Client: My target is a DUF6794 domain-containing protein from a Methylobacteriaceae bacterium, possibly just one domain of it: MMESEARFEIEELVEKLTPEDRKLLRDMSESELIQLHLGYGMWLRNQFRRGELPHLFKSCSARIRSEDRSFDAISTVAIREIWLHIRAAR

The starting binder is a nanobody: QVQLVESGGGLVQAGGSLRLSCAASGRSLRDYLVGWFRQAQGKEREFVATIDWSETYTYYTNSVKGRFTISRDDATNTVYLQMNSLKPEDTAIYYCAANKDERTIRVLKAEGYDYWGQGTQVTVSS

Co-folded model of the target and the binder:
């Protein structure tokens, strides 16, 4: 379970998606999430670099199981957590 | 506004190679998502490859993976598509496309791109 502040940041991100984009994400398989490294993932990494979404950043950083602590690795965790949130909120 | 011009298309025998160029003017492609699409006669425009300008990420449709390489040259504001081991089914008009909206989740879809070139014809003879 994510921290409540990180969950709130995810909720804000999801609220800004259109219903069509939420459906597209909800219908994606886990293996398809790599497609989001471009576009949305780029934007998310830039938010992290600017100090935006600090709670999501911290929560995802703590969940990394490898030695790779890059923004790429952190955004991979964040994308998956956003995707899980959308699927759970059906 | 960015303007995109494709070049490098032509007629080539199967197994051959071509290098397509997408030259941008008006604005730097830094911070743009840039992609290649293609449209065969009588078919819908389909995704080929894309590159995330700011972070060197690439993605390819399965039918071209291992044969095509997308790359960029910041000095000339140009994106390339190196096409090797060409097949007759690669015959199409190839379009360069770009989008500055970095929040898009529609990276593999034509509607995820705002700016388009005129296209360049690639014909692969058997």

What does the site look like?

Consultant: It is mostly helical, with a loop at target Leu38 and Gly39. I number each chain sequentially, without an antibody scheme. The binder's CDR2 lies against target Leu38 and Met42 and forms salt bridges with Arg45 and Arg49. CDR3 makes backbone hydrogen bonds with target Tyr40, rests on Trp43, and reaches Asp21, Leu24, Gln35 and Leu36. All structures and binding changes here come from a model's assessment of each interface, so they are computed rather than measured.

Client: What does V107H do in CDR3?

Consultant: It underperforms the starting design in silico. Binder Val107 sits against target Leu38, and with histidine the model cannot place the nanobody reliably. A larger, more polar ring may be a poor partner for that leucine.

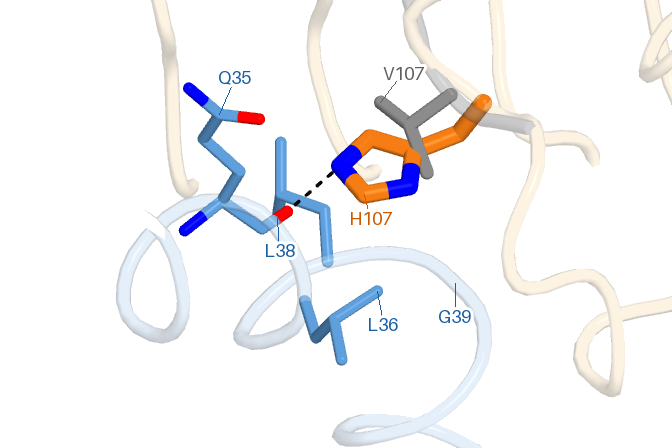
V107H near target Gln35, Leu36, Leu38 and Gly39, with the old side chain gray, the new one orange and target residues blue. Each close-up shows one of several predicted models, with close polar atoms joined by dashes; only those that persist from model to model count as bonds in the text.

Client: And R103F, in the same loop?

Consultant: Predicted affinity is lower. Binder Arg103 lies against target Trp43, and arginine's flat, charged tip often pairs well with aromatic rings. Phenylalanine yields no dependable binding geometry, so I can only infer that this pairing is missed.

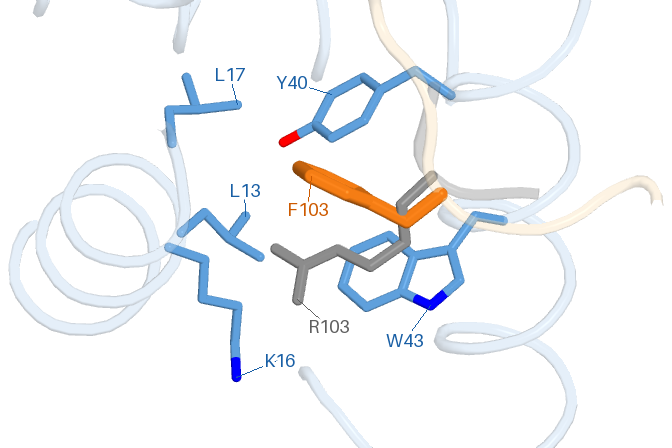
R103F beside target Lys16, Leu17, Tyr40 and Trp43.

Client: How about D52V+R103V?

Consultant: The pair is predicted to diminish binding sharply. Binder Asp52, in CDR2, touches target Leu38 and Met42 and forms a salt bridge with Arg45. Valine cannot supply that charge, nor arginine's reach at binder position 103. The modelled complex is uncertain, and either mutation could be responsible.

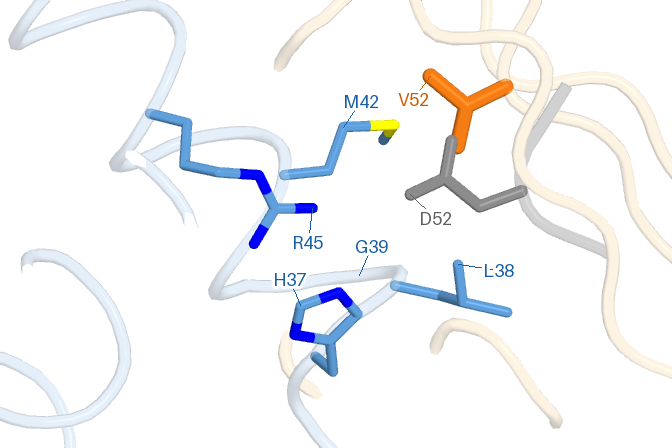
D52V among target His37, Leu38, Gly39, Met42 and Arg45.

Client: What happens with T104N?

Consultant: It outperforms the start in silico and becomes the working design. This CDR3 position makes a backbone-to-backbone hydrogen bond with target Tyr40 with either residue. Elsewhere, binder Trp53 gains contact with target Met42. Asparagine may suit the loop's shape better than branched threonine, but the local contacts do not explain the gain.

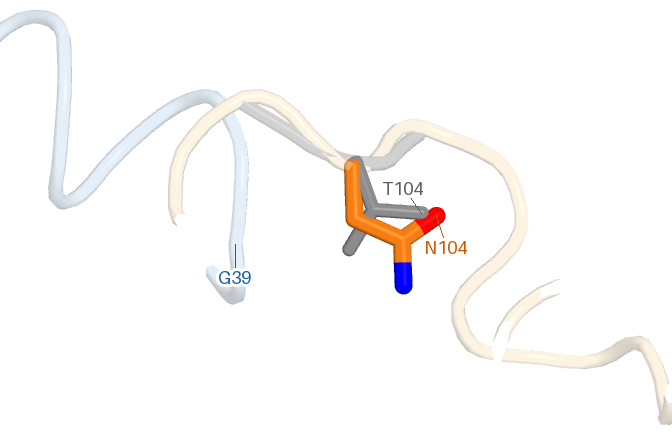
T104N next to target Gly39.

Client: What comes of adding E102Y+L108H?

Consultant: Predicted affinity is much lower. In the working design's CDR3, Glu102 rests on target Trp43 and Leu108 on target Gln35. The variant has no trustworthy placement. The two new rings may fit poorly there, though their effects cannot be separated.

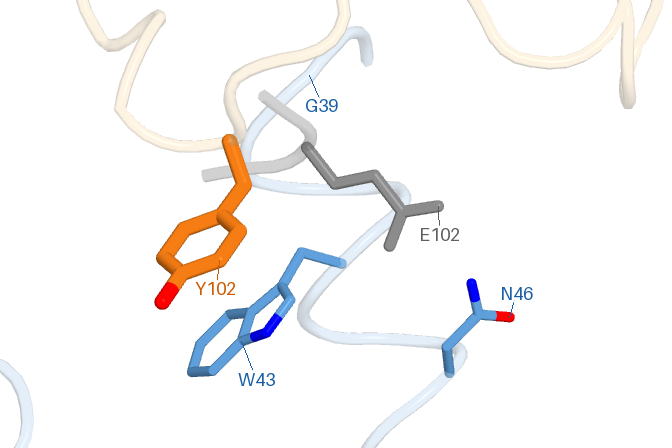
E102Y laid onto the earlier design's pose, near target Gly39, Trp43 and Asn46.

Client: And I51A, in CDR2?

Consultant: Predicted binding is essentially unchanged, so the working design keeps Ile51. That residue only grazes target Leu38, and alanine makes no consistent contact. Target Met42 swaps binder Trp53 for Asp52 as a neighbor. The isoleucine seems to contribute little to the interface.

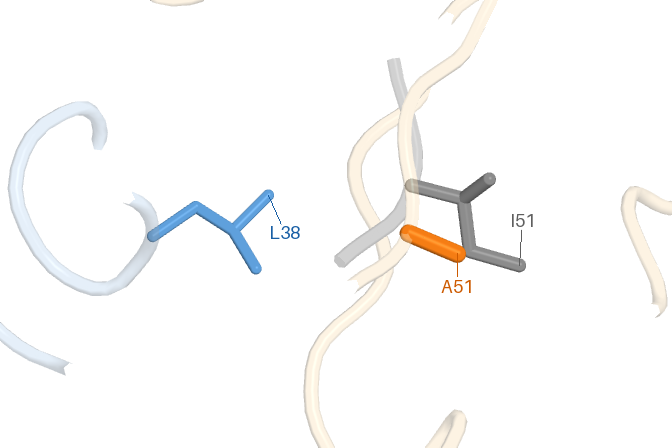
I51A with target Leu38.

Client: How does K109G fare?

Consultant: It underperforms by a wide margin in silico. Binder Lys109, in CDR3, leans on target Leu24, and with glycine the model no longer settles on a binding mode. Glycine removes that side chain and makes the backbone more flexible, either of which could unsettle the loop.

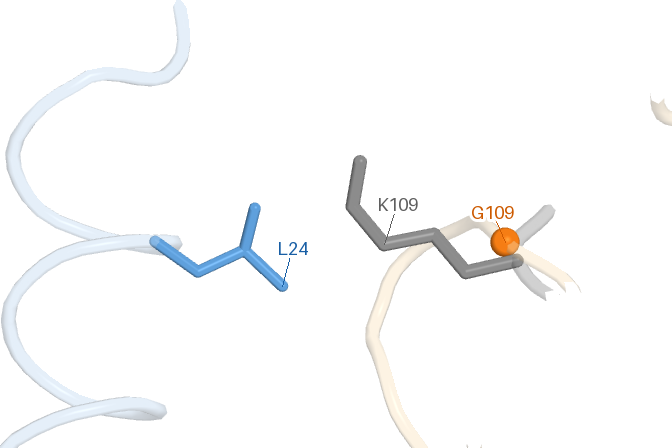
K109G laid onto the earlier design's pose, beside target Leu24.

Client: What about R103K?

Consultant: It is predicted to diminish binding. Binder Arg103 lies against both Tyr40 and Trp43 of the target in the working design, and lysine keeps both partners, so the contacts alone do not explain it. My inference is that positive charge is not enough, and that arginine's flat guanidinium group suits these rings better.

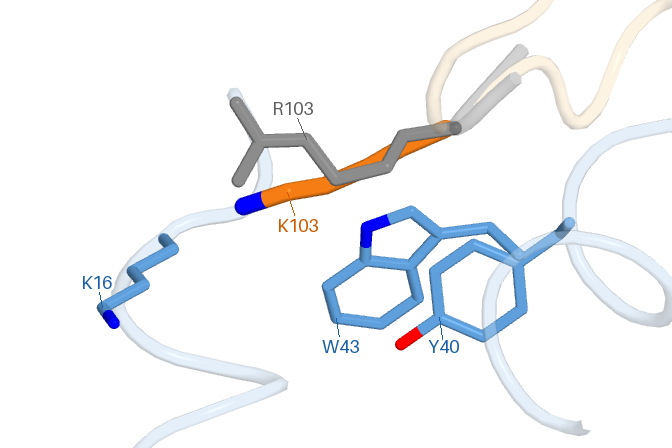
R103K with target Lys16, Tyr40 and Trp43.

Client: And W53F+R103V?

Consultant: This variant underperforms the working design in silico. In CDR2, Phe53 still meets target Met42, while binder Val103 still meets target Tyr40 and Trp43. Binder Asp101 gains a hydrogen bond to target Asn46, but binder Glu102 leaves Trp43. The result fits a preference for arginine at 103, although W53F may contribute.

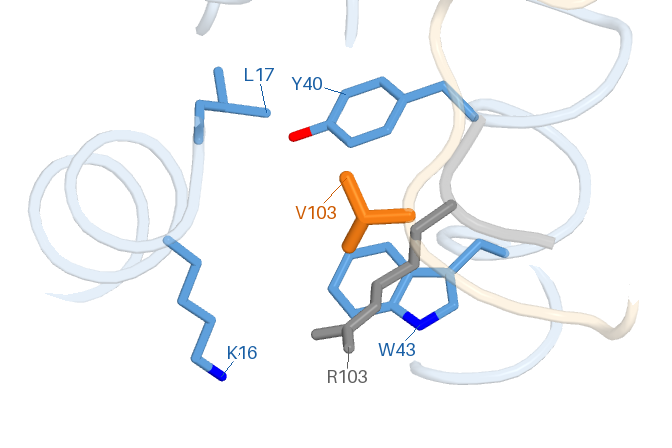
R103V near target Lys16, Leu17, Tyr40 and Trp43.

Client: What does E102V do?

Consultant: Predicted affinity is lower. Binder Glu102 rests against target Trp43, which the shorter valine hardly reaches. CDR2 shifts too: Asp52 replaces Trp53 against target Met42, and Glu55 replaces Tyr57 against target Arg45, forming a salt bridge. The loss may reflect glutamate's flexible reach or its charge, but those shifts blur the cause.

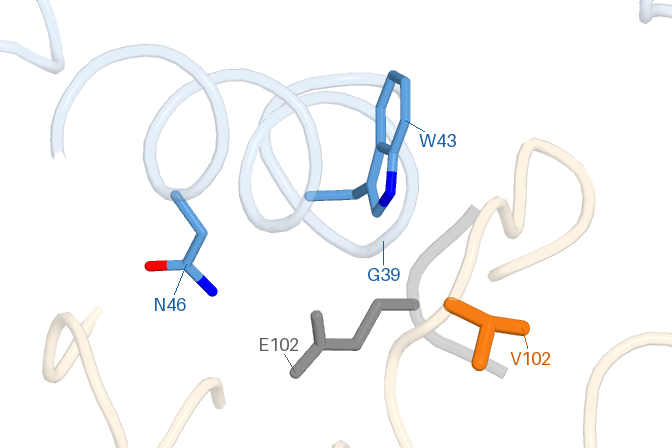
E102V beside target Gly39, Trp43 and Asn46.

Client: How does N99S+L108V turn out?

Consultant: It is predicted to boost binding greatly, and both CDR3 mutations join T104N in the working design. Binder position 99 has no stable target contact before or after, and Val108 meets target Gln35 as leucine does. Elsewhere, binder Glu55 gains salt bridges to target Arg45 and Arg49, and binder Asp52 takes over from Trp53 at target Met42. Binder Tyr57 loses target Arg45, and binder Val107 loses target Leu38. The smaller side chains may let the loops settle differently, but neither mutation can take the credit alone.

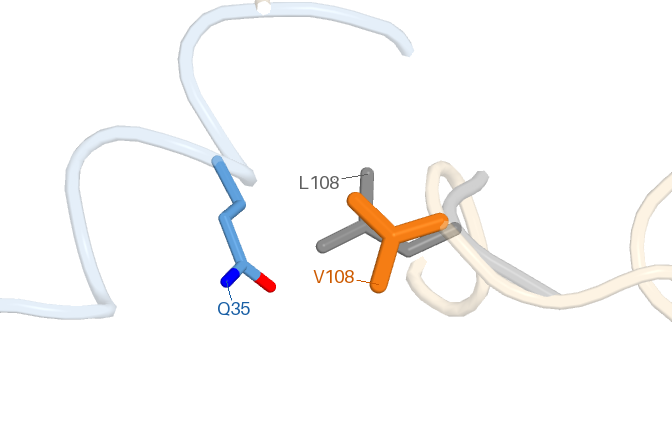
L108V against target Gln35.

Client: What about D52T+Y59S, both in CDR2?

Consultant: Predicted affinity is far lower, and the nanobody's placement becomes unreliable. Binder Asp52 contacts target Leu38 and Met42, and binder Tyr59 covers target Gln35. Serine gives up the ring, while threonine removes a charge and branches close to the backbone. Both variants that replace Asp52 fare badly, but each carries a second mutation.

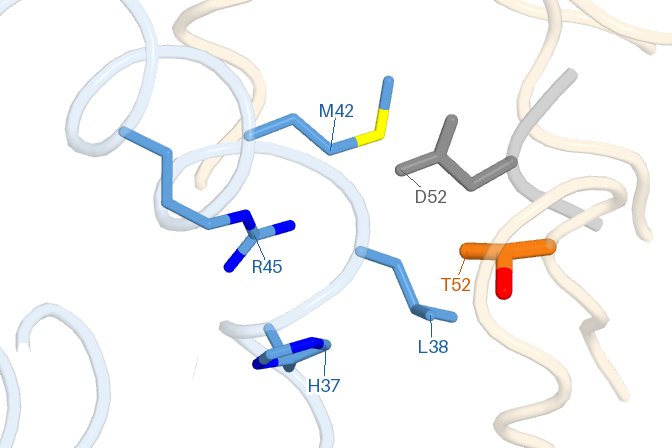
D52T among target His37, Leu38, Met42 and Arg45.

Client: And Y59F+I105V?

Consultant: This pair outperforms the working design in silico, and both are carried forward. Binder Phe59 keeps target Gln35 and adds Ile34. In CDR3, Val105 keeps target Asp21, Leu36 and Tyr40 while trading Leu24 for Leu25. Binder Trp53 also regains target Met42. The tyrosine hydroxyl appears dispensable, and a smaller hydrophobic residue seems to fit at 105, though either change could drive the gain.

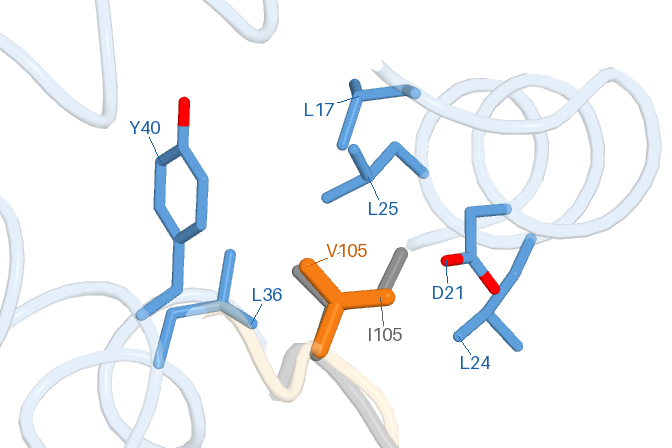
I105V surrounded by target Asp21, Leu24, Leu25, Leu36 and Tyr40.

Client: What happens with E55Q+Y57E?

Consultant: These CDR2 mutations are predicted to diminish binding. Binder Glu55 bridges to target Arg45 and Arg49, despite sitting near Asp72, whereas Gln55 has no lasting contact. Binder Tyr57 lies against target His37, Leu38 and Asp72 and hydrogen-bonds to that aspartate. Glu57 keeps Leu38 and gains a salt bridge to Arg45, but brings its own negative charge near Asp72. The new bridge probably does not repay what is lost.

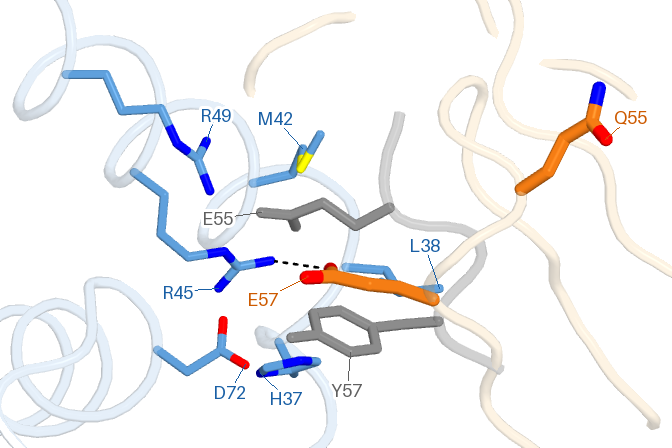
E55Q+Y57E with target His37, Leu38, Arg45, Arg49 and Asp72.

Client: How about Y57D+R103Y?

Consultant: It underperforms heavily in silico. Binder Asp57 keeps target Leu38, hydrogen-bonds to His37 and bridges to Arg45, but exchanges tyrosine's bond with Asp72 for likely repulsion. Binder Tyr103 keeps target Tyr40 and Trp43 and touches Lys16, removing arginine's like-charge pairing with that lysine. Binder Ser54 loses target Met42. Several new contacts look attractive, yet they apparently cannot make up for losing Tyr57, Arg103 or both.

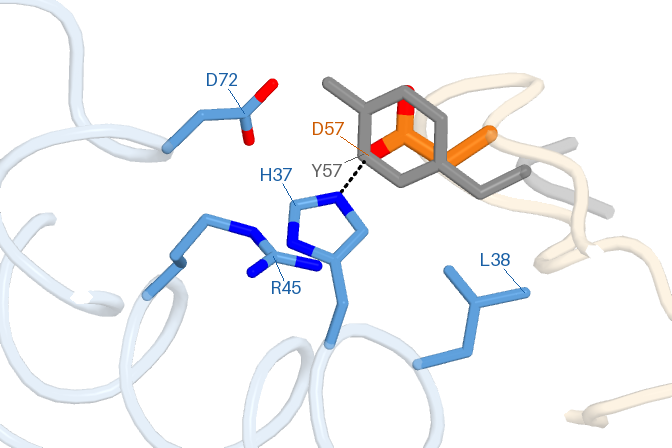
Y57D near target His37, Leu38, Arg45 and Asp72.

Client: What does W53A do?

Consultant: Predicted affinity is higher, so it enters the working design. Binder Ala53 still touches target Met42, and binder Glu55 replaces Ser54 against that methionine. The large ring seems unnecessary, and removing it may let CDR2 fit more comfortably around Met42.

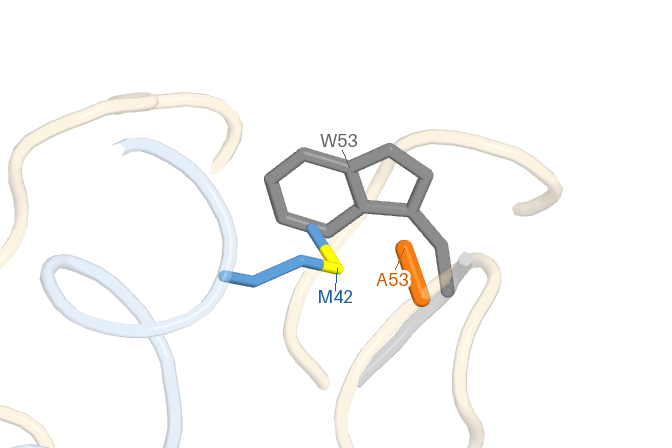
W53A beside target Met42.

Client: Which design comes out best overall?

Consultant: The one carrying W53A+Y59F+N99S+T104N+I105V+L108V. It far outperforms the start in silico, and its interface is predicted with confidence. Its sequence is: QVQLVESGGGLVQAGGSLRLSCAASGRSLRDYLVGWFRQAQGKEREFVATIDASETYTFYTNSVKGRFTISRDDATNTVYLQMNSLKPEDTAIYYCAASKDERNVRVVKAEGYDYWGQGTQVTVSS

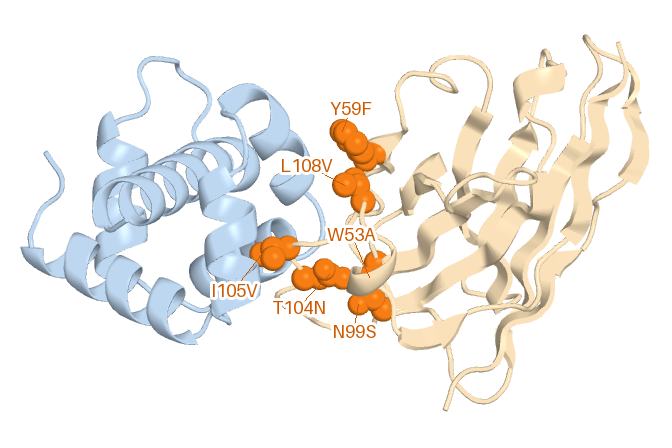
The whole final complex, with the target pale blue, the binder pale orange and side chains that differ from the start as orange spheres.

Client: So what does this target want from a binder?

Consultant: In CDR3, the predictions favor Arg103 against target Tyr40 and Trp43, even with target Lys16 nearby, and Asn104 holding the backbone bond to Tyr40. They favor compact valines at 105, against target Asp21, Leu36 and Tyr40, and at 108, against Gln35, though each arrives with a partner mutation. Binder Arg106 bridges to target Asp21 and binder Leu33 meets target Leu38, but neither is varied.

In CDR2, they favor Asp52 by target Leu38 and Met42, where it hydrogen-bonds to the Gly39 backbone, followed by a small residue at 53. They also favor Glu55 facing target Arg45 and Arg49, Tyr57 bonded to target Asp72, and an aromatic ring at 59 over target Gln35 and Leu38. Apart from Ala53, those preferences rest on paired mutations.

The predictions argue against replacing binder Arg103, even with lysine, and against valine at 102, histidine at 107 or glycine at 109. More tentatively, they disfavor removing the acids at 52 and 55, or placing one at 57 beside target Asp72.